# A nanobody against a putative antitoxin from Taylorella asinigenitalis

A phenylalanine on an early helix marks the site on this target, a putative antitoxin from Taylorella asinigenitalis. Several side chains of the starting nanobody gather around it.

Target sequence: MSKFAKYRRFDMSDFIETEEDVVDYLNNALNENDVSFLAHALGVIAKSKGMTEISKKSGLSREALYKALREGAEPRFSTIASVLSALGFKISLNRVS

Starting nanobody: QVQLQESGGGLVQAGGSLRLSCAASRSSLSRYILNWYRQPPGMQRELVATISETGKAKYADSVKGRFTISRDRARNTVYLQMNSLKPEDTGVYYCNAYREIGFGGEYLDYWGQGTQVTVSS

Here is the predicted structure of the unmutated complex.
Amino acid sequence: MSKFAKYRRFDMSDFIETEEDVVDYLNNALNENDVSFLAHALGVIAKSKGMTEISKKSGLSREALYKALREGAEPRFSTIASVLSALGFKISLNRVS
Amino acid sequence: QVQLQESGGGLVQAGGSLRLSCAASRSSLSRYILNWYRQPPGMQRELVATISETGKAKYADSVKGRFTISRDRARNTVYLQMNSLKPEDTGVYYCNAYREIGFGGEYLDYWGQGTQVTVSS
Repeated sequence: MSKFAKYRRFDMSDFIETEEDVVDYLNNALNENDVSFLAHALGVIAKSKGMTEISKKSGLSREALYKALREGAEPRFSTIASVLSALGFKISLNRVS
Repeated sequence: QVQLQESGGGLVQAGGSLRLSCAASRSSLSRYILNWYRQPPGMQRELVATISETGKAKYADSVKGRFTISRDRARNTVYLQMNSLKPEDTGVYYCNAYREIGFGGEYLDYWGQGTQVTVSS
């Protein structure tokens, strides 16, 4: 399967191939300090993993996930935490410097 | 609204190098996939190189090993370093910023005006 086609458009899912890619994308979004971008990034990853599975694991309806993780959304932190947990992540803090 | 401005095109002898730049104004490029396309004379526009939001790059086979796409977040700029240029690389090079904004195929898509690259034999 070719990963490059000169007449097609790449989207972000075309670059997310490994678990390391998932982590890199999420960290990129977190470093921007922009909850809307983080919501979008979570939405892209959740869609690639299967929205039904993420709905079950997070306890949020599919409709709630689509609303919360779309471009421009500013979901509650509880929603972000639930989705991250459903994706198999935990939140931790690292001191800057 | 992202505004893109390309520079660095010109005439160069085969085997030479050029560095194309594309600077953005009015908005950050940080959430965009950044692309370089080219349109050879009499042919349709083709994707040459693409770089993800996280900096992962992909290249057309015809330029792999010779061209390098990179991004500078601080300068809000994307670059194309073109080495070992061939006459076949001649064309108008376009900078493009692309981002999907929804689950239903909505997207933002911005283009520069193009810069001419001419490689003489």

That phenylalanine is the target's Phe15. Numbering is sequential along each chain, without an antibody numbering scheme. All structures and effects here come from computation, and none has been measured. Every substitution is in the nanobody, and each mutant is compared with the baseline, the best design so far.

## CDR2 and the loops beside it

What does lysine 58 to isoleucine do in CDR2? It is predicted to be neutral, so the baseline stands. Isoleucine keeps the packing on target Phe4, Phe10 and Phe15 but loses the salt bridge to Glu17, suggesting that this charge pair is dispensable.

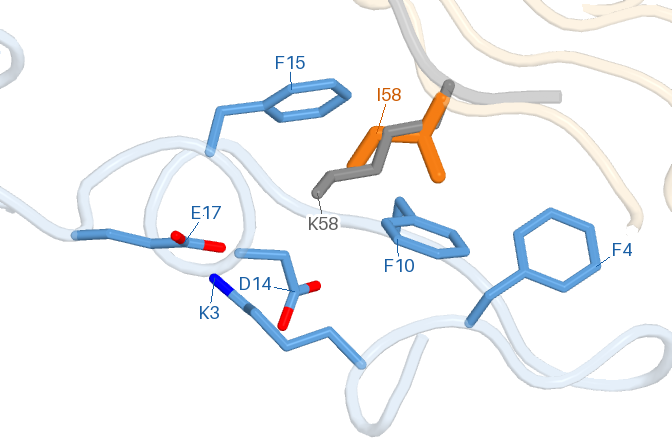
Lysine 58 to isoleucine near target Phe4, Phe10, Phe15 and Glu17, with the old side chain gray, the new one orange and target residues blue. Dashes in these pictures mark polar contacts in a single prediction; the discussion ignores those that don't recur across predictions.

How do arginine 31 to lysine in CDR1 and glycine 102 to valine in CDR3 fare together? Predicted affinity increases, making this the baseline. Lys31 stays against target Phe37 without arginine's salt bridge to Asp34, while Val102 reaches target Val44, where glycine had no stable contact. The added nonpolar packing may help, though the substitutions are not separated.

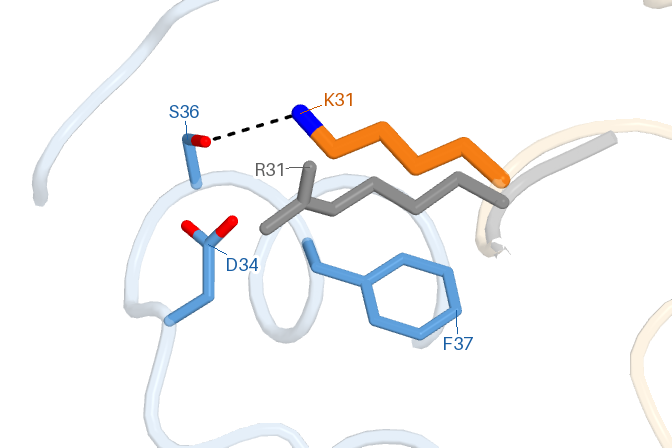
Arginine 31 to lysine beside target Asp34 and Phe37.

What about serine 30 to arginine in CDR1 with serine 52 to aspartate in CDR2? The pair is predicted to be strongly deleterious and is discarded. Arg30 forms salt bridges with target Glu32 and Asp34, but Asp52 loses serine's contact with target Met12, and the nanobody shifts. A charge beside Met12 and Phe15 may cost more than the bridges return.

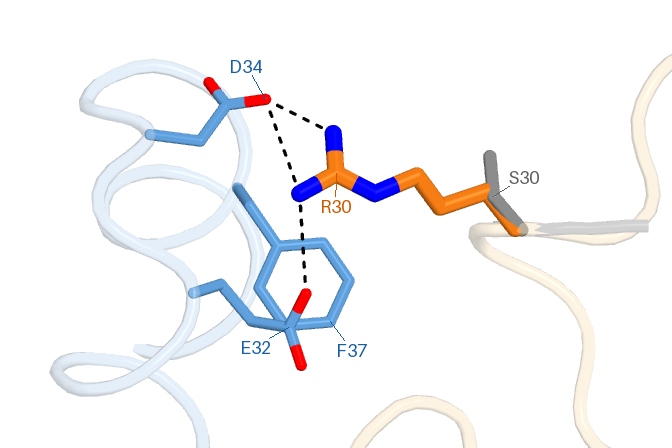
Serine 30 to arginine near target Glu32, Asp34 and Phe37, with the old binder laid onto the new pose.

## The two hydrophobic patches

What follows from threonine 50 to valine in CDR2 plus phenylalanine 103 to tyrosine in CDR3? Predicted affinity decreases, and neither is kept. Valine packs on target Phe10 and Phe15 as threonine does. Phe103 lies against target Gly43, Lys47, Met51, Tyr66 and Leu69, whereas tyrosine meets only Tyr66 and Arg70, perhaps because its hydroxyl suits this largely nonpolar patch poorly.

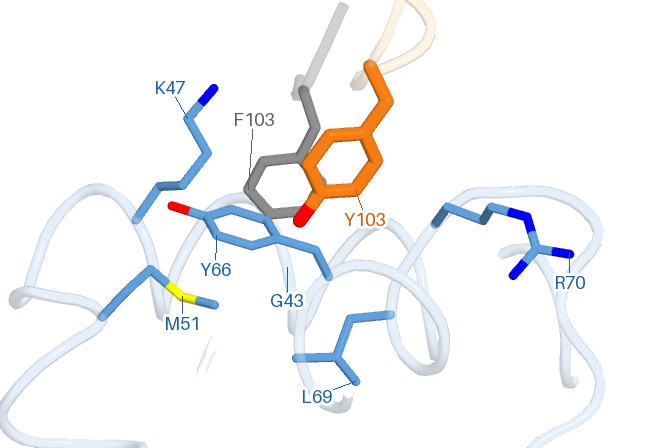
Phenylalanine 103 to tyrosine among target Met51, Tyr66, Leu69 and Arg70.

How does CDR2 respond to threonine 50 to glycine and lysine 56 to asparagine? The combination is predicted to be deleterious and is dropped. Glycine only grazes target Phe10 and Phe15. Asparagine loses lysine's salt bridge to target Asp21 and its hydrogen bond to the Phe15 backbone, so both replacements may be too short.

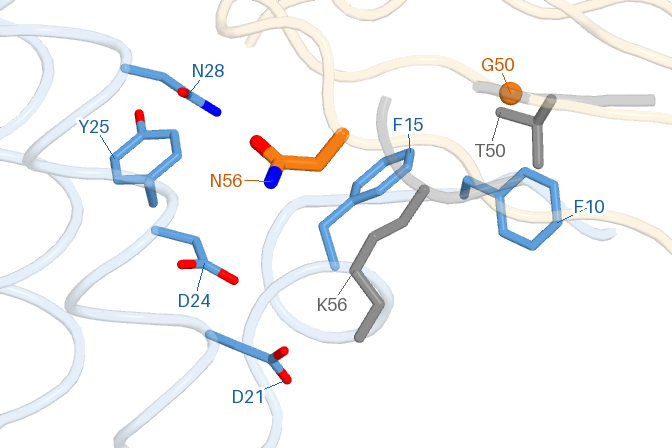
Lysine 56 to asparagine and threonine 50 to glycine near target Phe10, Phe15 and Asp21.

What happens with isoleucine 33 to tryptophan in CDR1? Predicted affinity decreases sharply, so isoleucine stays. It fits against target Asp11, Met12 and Phe15, while the mutant cannot be placed reliably. The bulky indole probably lacks room.

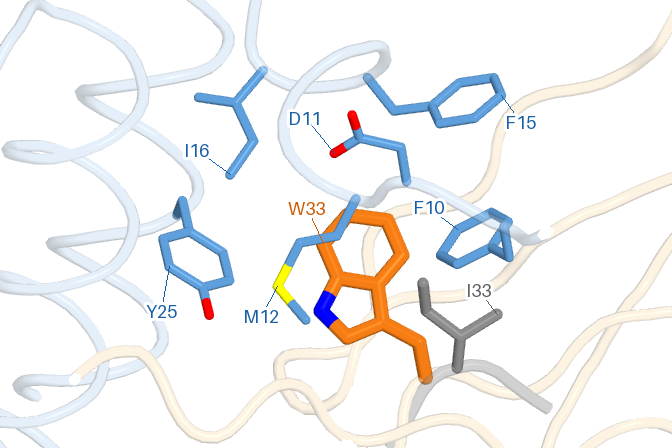
Isoleucine 33 to tryptophan near target Asp11, Met12 and Phe15.

## CDR3 and neighboring contacts

What is the effect of isoleucine 101 to tyrosine with phenylalanine 103 to methionine? Predicted affinity is essentially unchanged, and the baseline remains. Either residue at 101 rests on target Glu71. Met103 keeps most of the ring's contacts, trading target Lys47 for Arg70, which suggests that a long nonpolar chain can stand in for the ring.

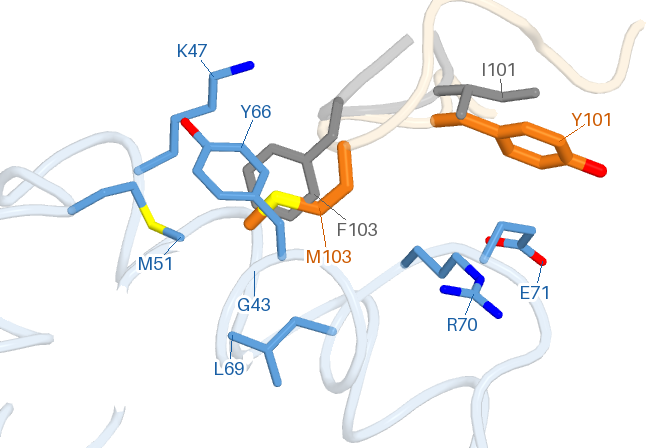
Phenylalanine 103 to methionine and isoleucine 101 to tyrosine near target Met51, Tyr66, Leu69 and Glu71.

How do tyrosine 98 to phenylalanine and arginine 99 to lysine perform in CDR3? They are predicted to be deleterious together and are set aside. Phe98 still packs on target Arg9 and adds Asp11, and Lys99 preserves the contact with target His40 and the salt bridge to Glu71. These contacts do not explain the decline, although binder Ile33 also loses touch with target Phe15.

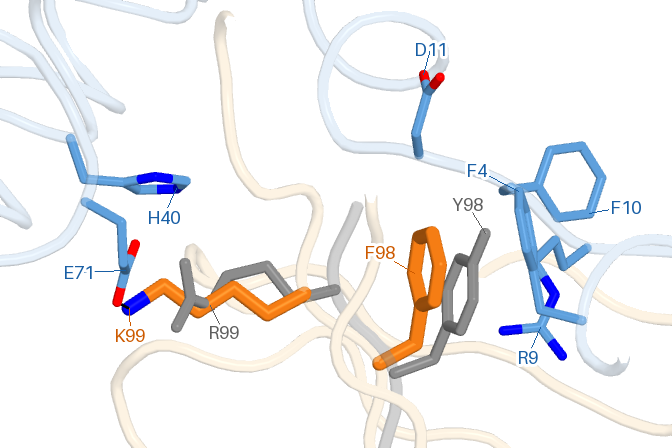
Tyrosine 98 to phenylalanine and arginine 99 to lysine near target Arg9, Asp11, His40 and Glu71.

What does phenylalanine 103 to threonine do alone? Predicted affinity falls, so phenylalanine is retained. Threonine merely brushes target Lys47 and Tyr66 and leaves Met51 and Leu69 behind. It appears too small and polar to cover the patch.

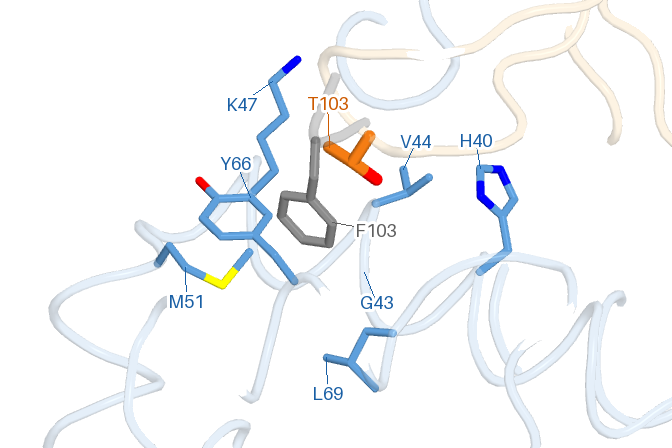
Phenylalanine 103 to threonine facing target Lys47, Met51, Tyr66 and Leu69.

And tyrosine 98 to isoleucine? This substitution is predicted to be deleterious and is not kept. Tyrosine lies against target Arg9, but isoleucine makes no lasting contact. A flat ring probably matches arginine better than a short branched chain does.

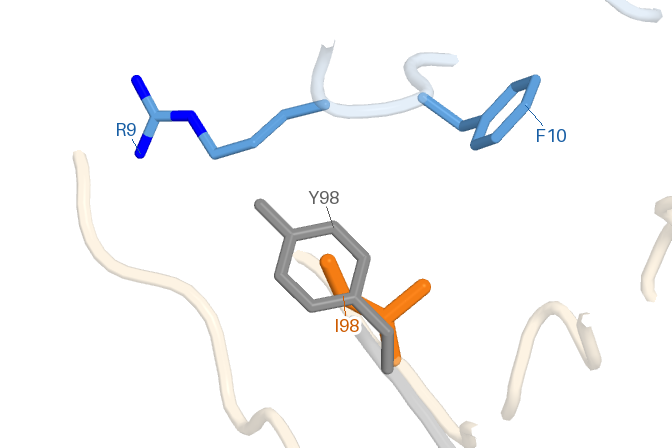
Tyrosine 98 to isoleucine beside target Arg9 and Phe10.

What comes of threonine 54 to serine in CDR2 with tyrosine 107 to tryptophan in CDR3? The pair is predicted to be neutral, leaving the baseline in place. Serine keeps the packing on target Tyr25 and Asn28, so threonine's methyl seems unnecessary. Neither ring at 107 engages the target consistently.

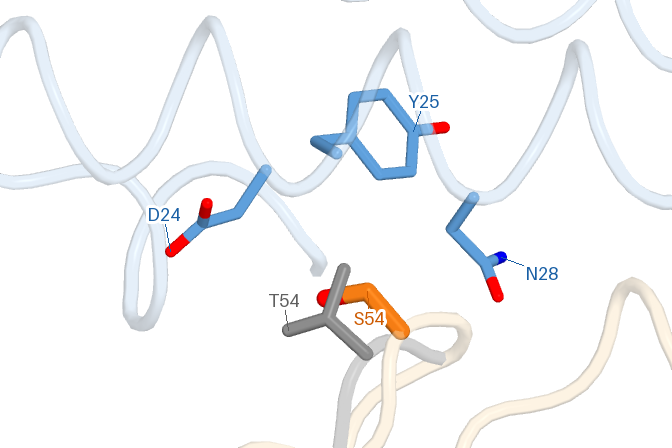
Threonine 54 to serine beside target Asp24, Tyr25 and Asn28.

How does glutamate 53 to tryptophan in CDR2 combine with arginine 99 to asparagine in CDR3? Predicted affinity drops steeply, and both are discarded. Tryptophan adds packing on target Ile16 and Phe37 but loses glutamate's hydrogen bonds to Tyr25 and His40. Asn99 hydrogen-bonds to target His40 but gives up the Glu71 salt bridge. The nanobody also shifts, possibly to accommodate the indole.

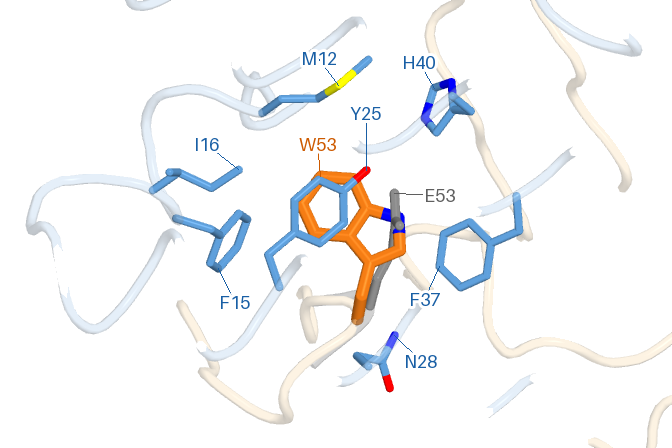
Glutamate 53 to tryptophan among target Met12, Ile16, Tyr25, Phe37 and His40.

What about tyrosine 98 to asparagine with phenylalanine 103 to tyrosine? The mutant is predicted to be strongly deleterious, so the baseline holds. Asn98 still meets target Arg9 and adds a hydrogen bond to the Phe10 backbone, while Tyr103 retains only target Tyr66. The new bond apparently cannot offset the lost ring at 98 and reduced packing at 103.

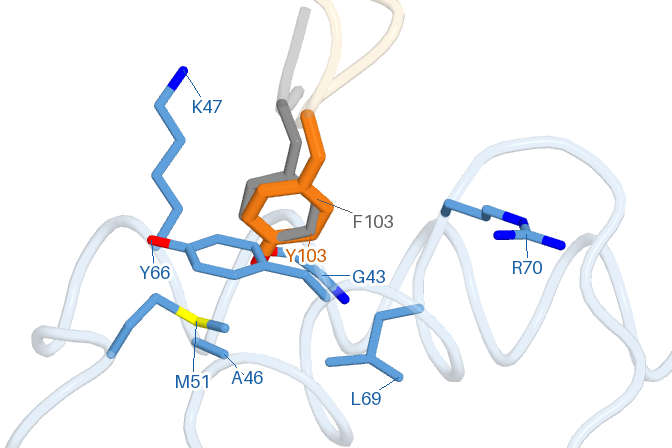
Phenylalanine 103 to tyrosine near target Met51, Tyr66 and Leu69.

## The polar rim and the central helices

What do serine 30 to asparagine in CDR1 and tyrosine 59 to glutamine in CDR2 do? Together they are predicted to be beneficial and enter the baseline. Serine hardly reaches target Glu32, whereas the longer asparagine packs against it and forms a hydrogen bond. Position 59 goes from no stable contact to grazing target Phe4. Asn30 is the likelier contributor, but it is not tested alone.

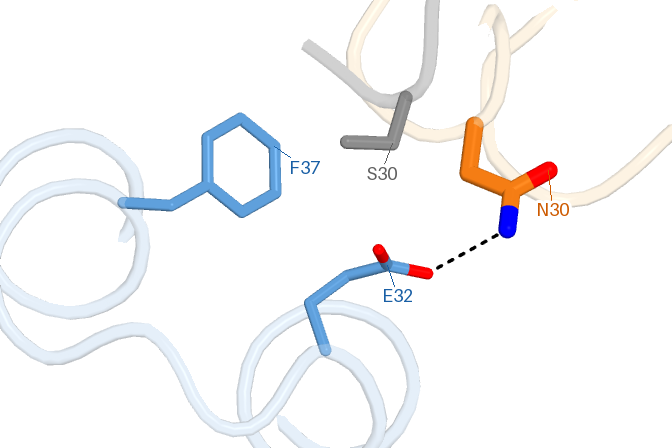
Serine 30 to asparagine beside target Glu32 and Phe37.

How does glutamate 53 to threonine fare in CDR2? Predicted affinity rises, and threonine is carried forward. It keeps the packing on target Met12 and gains a backbone hydrogen bond to Asn28. Binder Val102 also gains one to target Lys47, although framework contacts with target Lys6 and Tyr7 disappear. A small uncharged residue may settle more easily beside methionine.

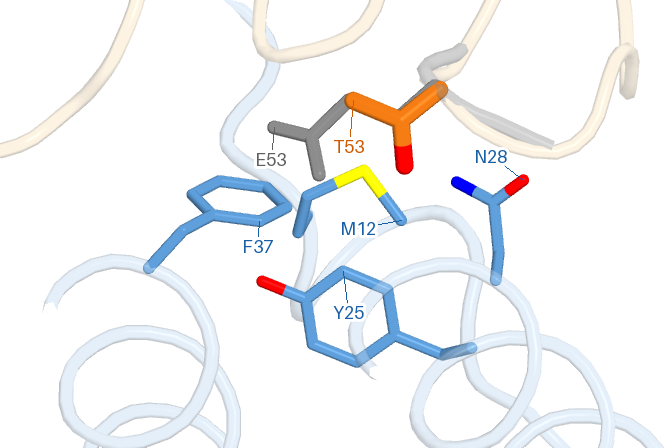
Glutamate 53 to threonine near target Met12, Tyr25 and Asn28.

What follows from two reversions, glutamine 59 to tyrosine and valine 102 to glycine? Predicted affinity declines, so neither is adopted. Neither residue at 59 holds a stable contact here. Glycine loses valine's packing on target Gly43, Val44 and Lys47, along with the backbone hydrogen bond, making position 102 the more plausible cause.

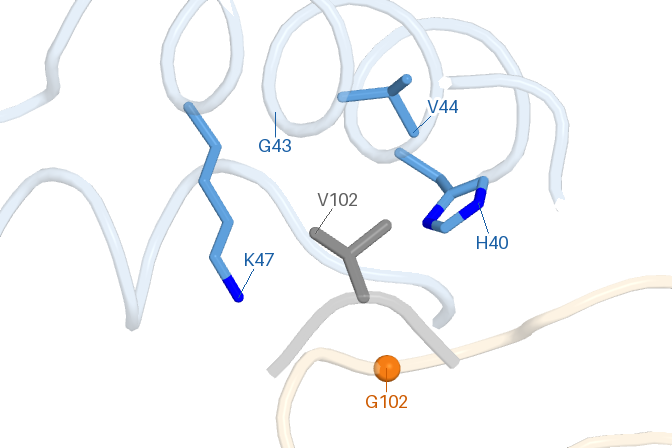
Valine 102 to glycine near target His40, Gly43, Val44 and Lys47.

What is the result of tyrosine 98 to glutamine with valine 102 to glutamate in CDR3? A large decrease in affinity is predicted, and the pair is dropped. Tyr98 now packs on target Arg9 and Asp11 and hydrogen-bonds to Asp11, and glutamine trades these contacts for bonds to the Arg8 and Phe10 backbone. Glu102 leaves valine's site and only skims target Glu71, probably because a carboxylate suits the surface around Val44 poorly.

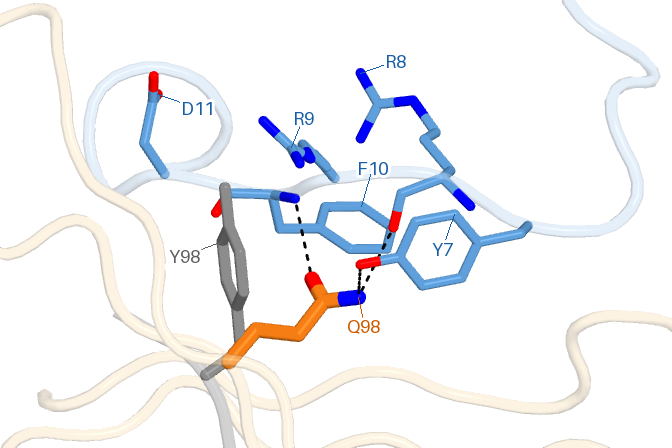
Tyrosine 98 to glutamine beside target Arg8, Arg9, Phe10 and Asp11.

What does lysine 56 to tyrosine do in CDR2? It is predicted to be deleterious, so lysine stays. The ring packs on target Phe15 but loses the Asp21 salt bridge and the hydrogen bond to the Phe15 backbone. Asparagine loses the same two links, suggesting that lysine's reach and charge both matter.

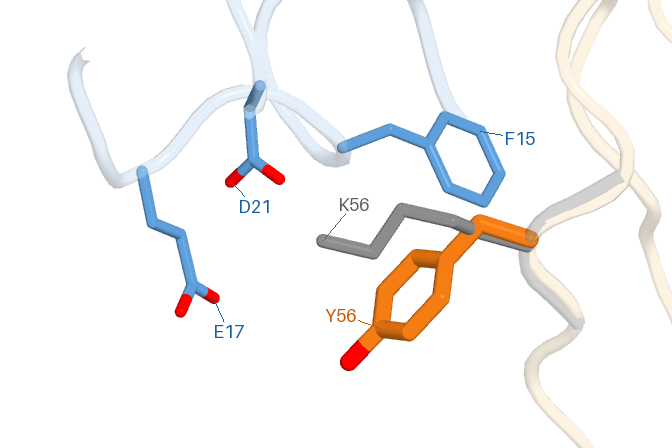
Lysine 56 to tyrosine near target Phe15, Glu17 and Asp21.

## What the target wants from a binder

The best design carries Asn30, Lys31, Thr53, Gln59 and Val102. Its predicted affinity is far higher than that of the start, and its interface is modelled with confidence.

Final nanobody: QVQLQESGGGLVQAGGSLRLSCAASRSSLNKYILNWYRQPPGMQRELVATISTTGKAKQADSVKGRFTISRDRARNTVYLQMNSLKPEDTGVYYCNAYREIVFGGEYLDYWGQGTQVTVSS

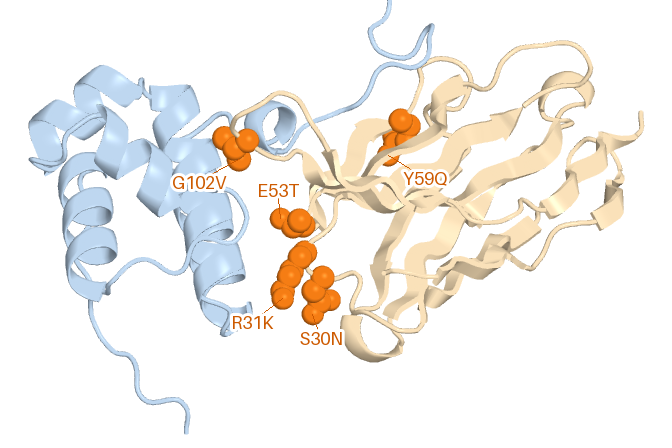
The final complex, with the target pale blue, the binder pale orange and side chains that differ from the start as orange spheres.

The predictions favor covering two hydrophobic patches. Around target Phe10, Met12 and Phe15, they favor compact, uncharged binder residues: Ile33, Thr50, Ser52 and Thr53. On the surface formed by target Gly43, Val44, Met51, Tyr66 and Leu69, they favor Val102 and a large nonpolar residue at 103, either phenylalanine or possibly methionine.

Around these patches, the favored pairings are binder Tyr98 with target Arg9 and Asp11, binder Lys56 with target Asp21, binder Arg99 with target Glu71, and binder Asn30 with target Glu32. Binder positions 54, 58, 101 and 107 appear more tolerant.

The predictions argue against tryptophan at 33, threonine at 103, isoleucine at 98 and tyrosine at 56. With less certainty, because the evidence comes from paired substitutions, they also disfavor tryptophan at 53, acids at 52 or 102, glycine at 50 or 102, amides at 56 or 98, and tyrosine at 103.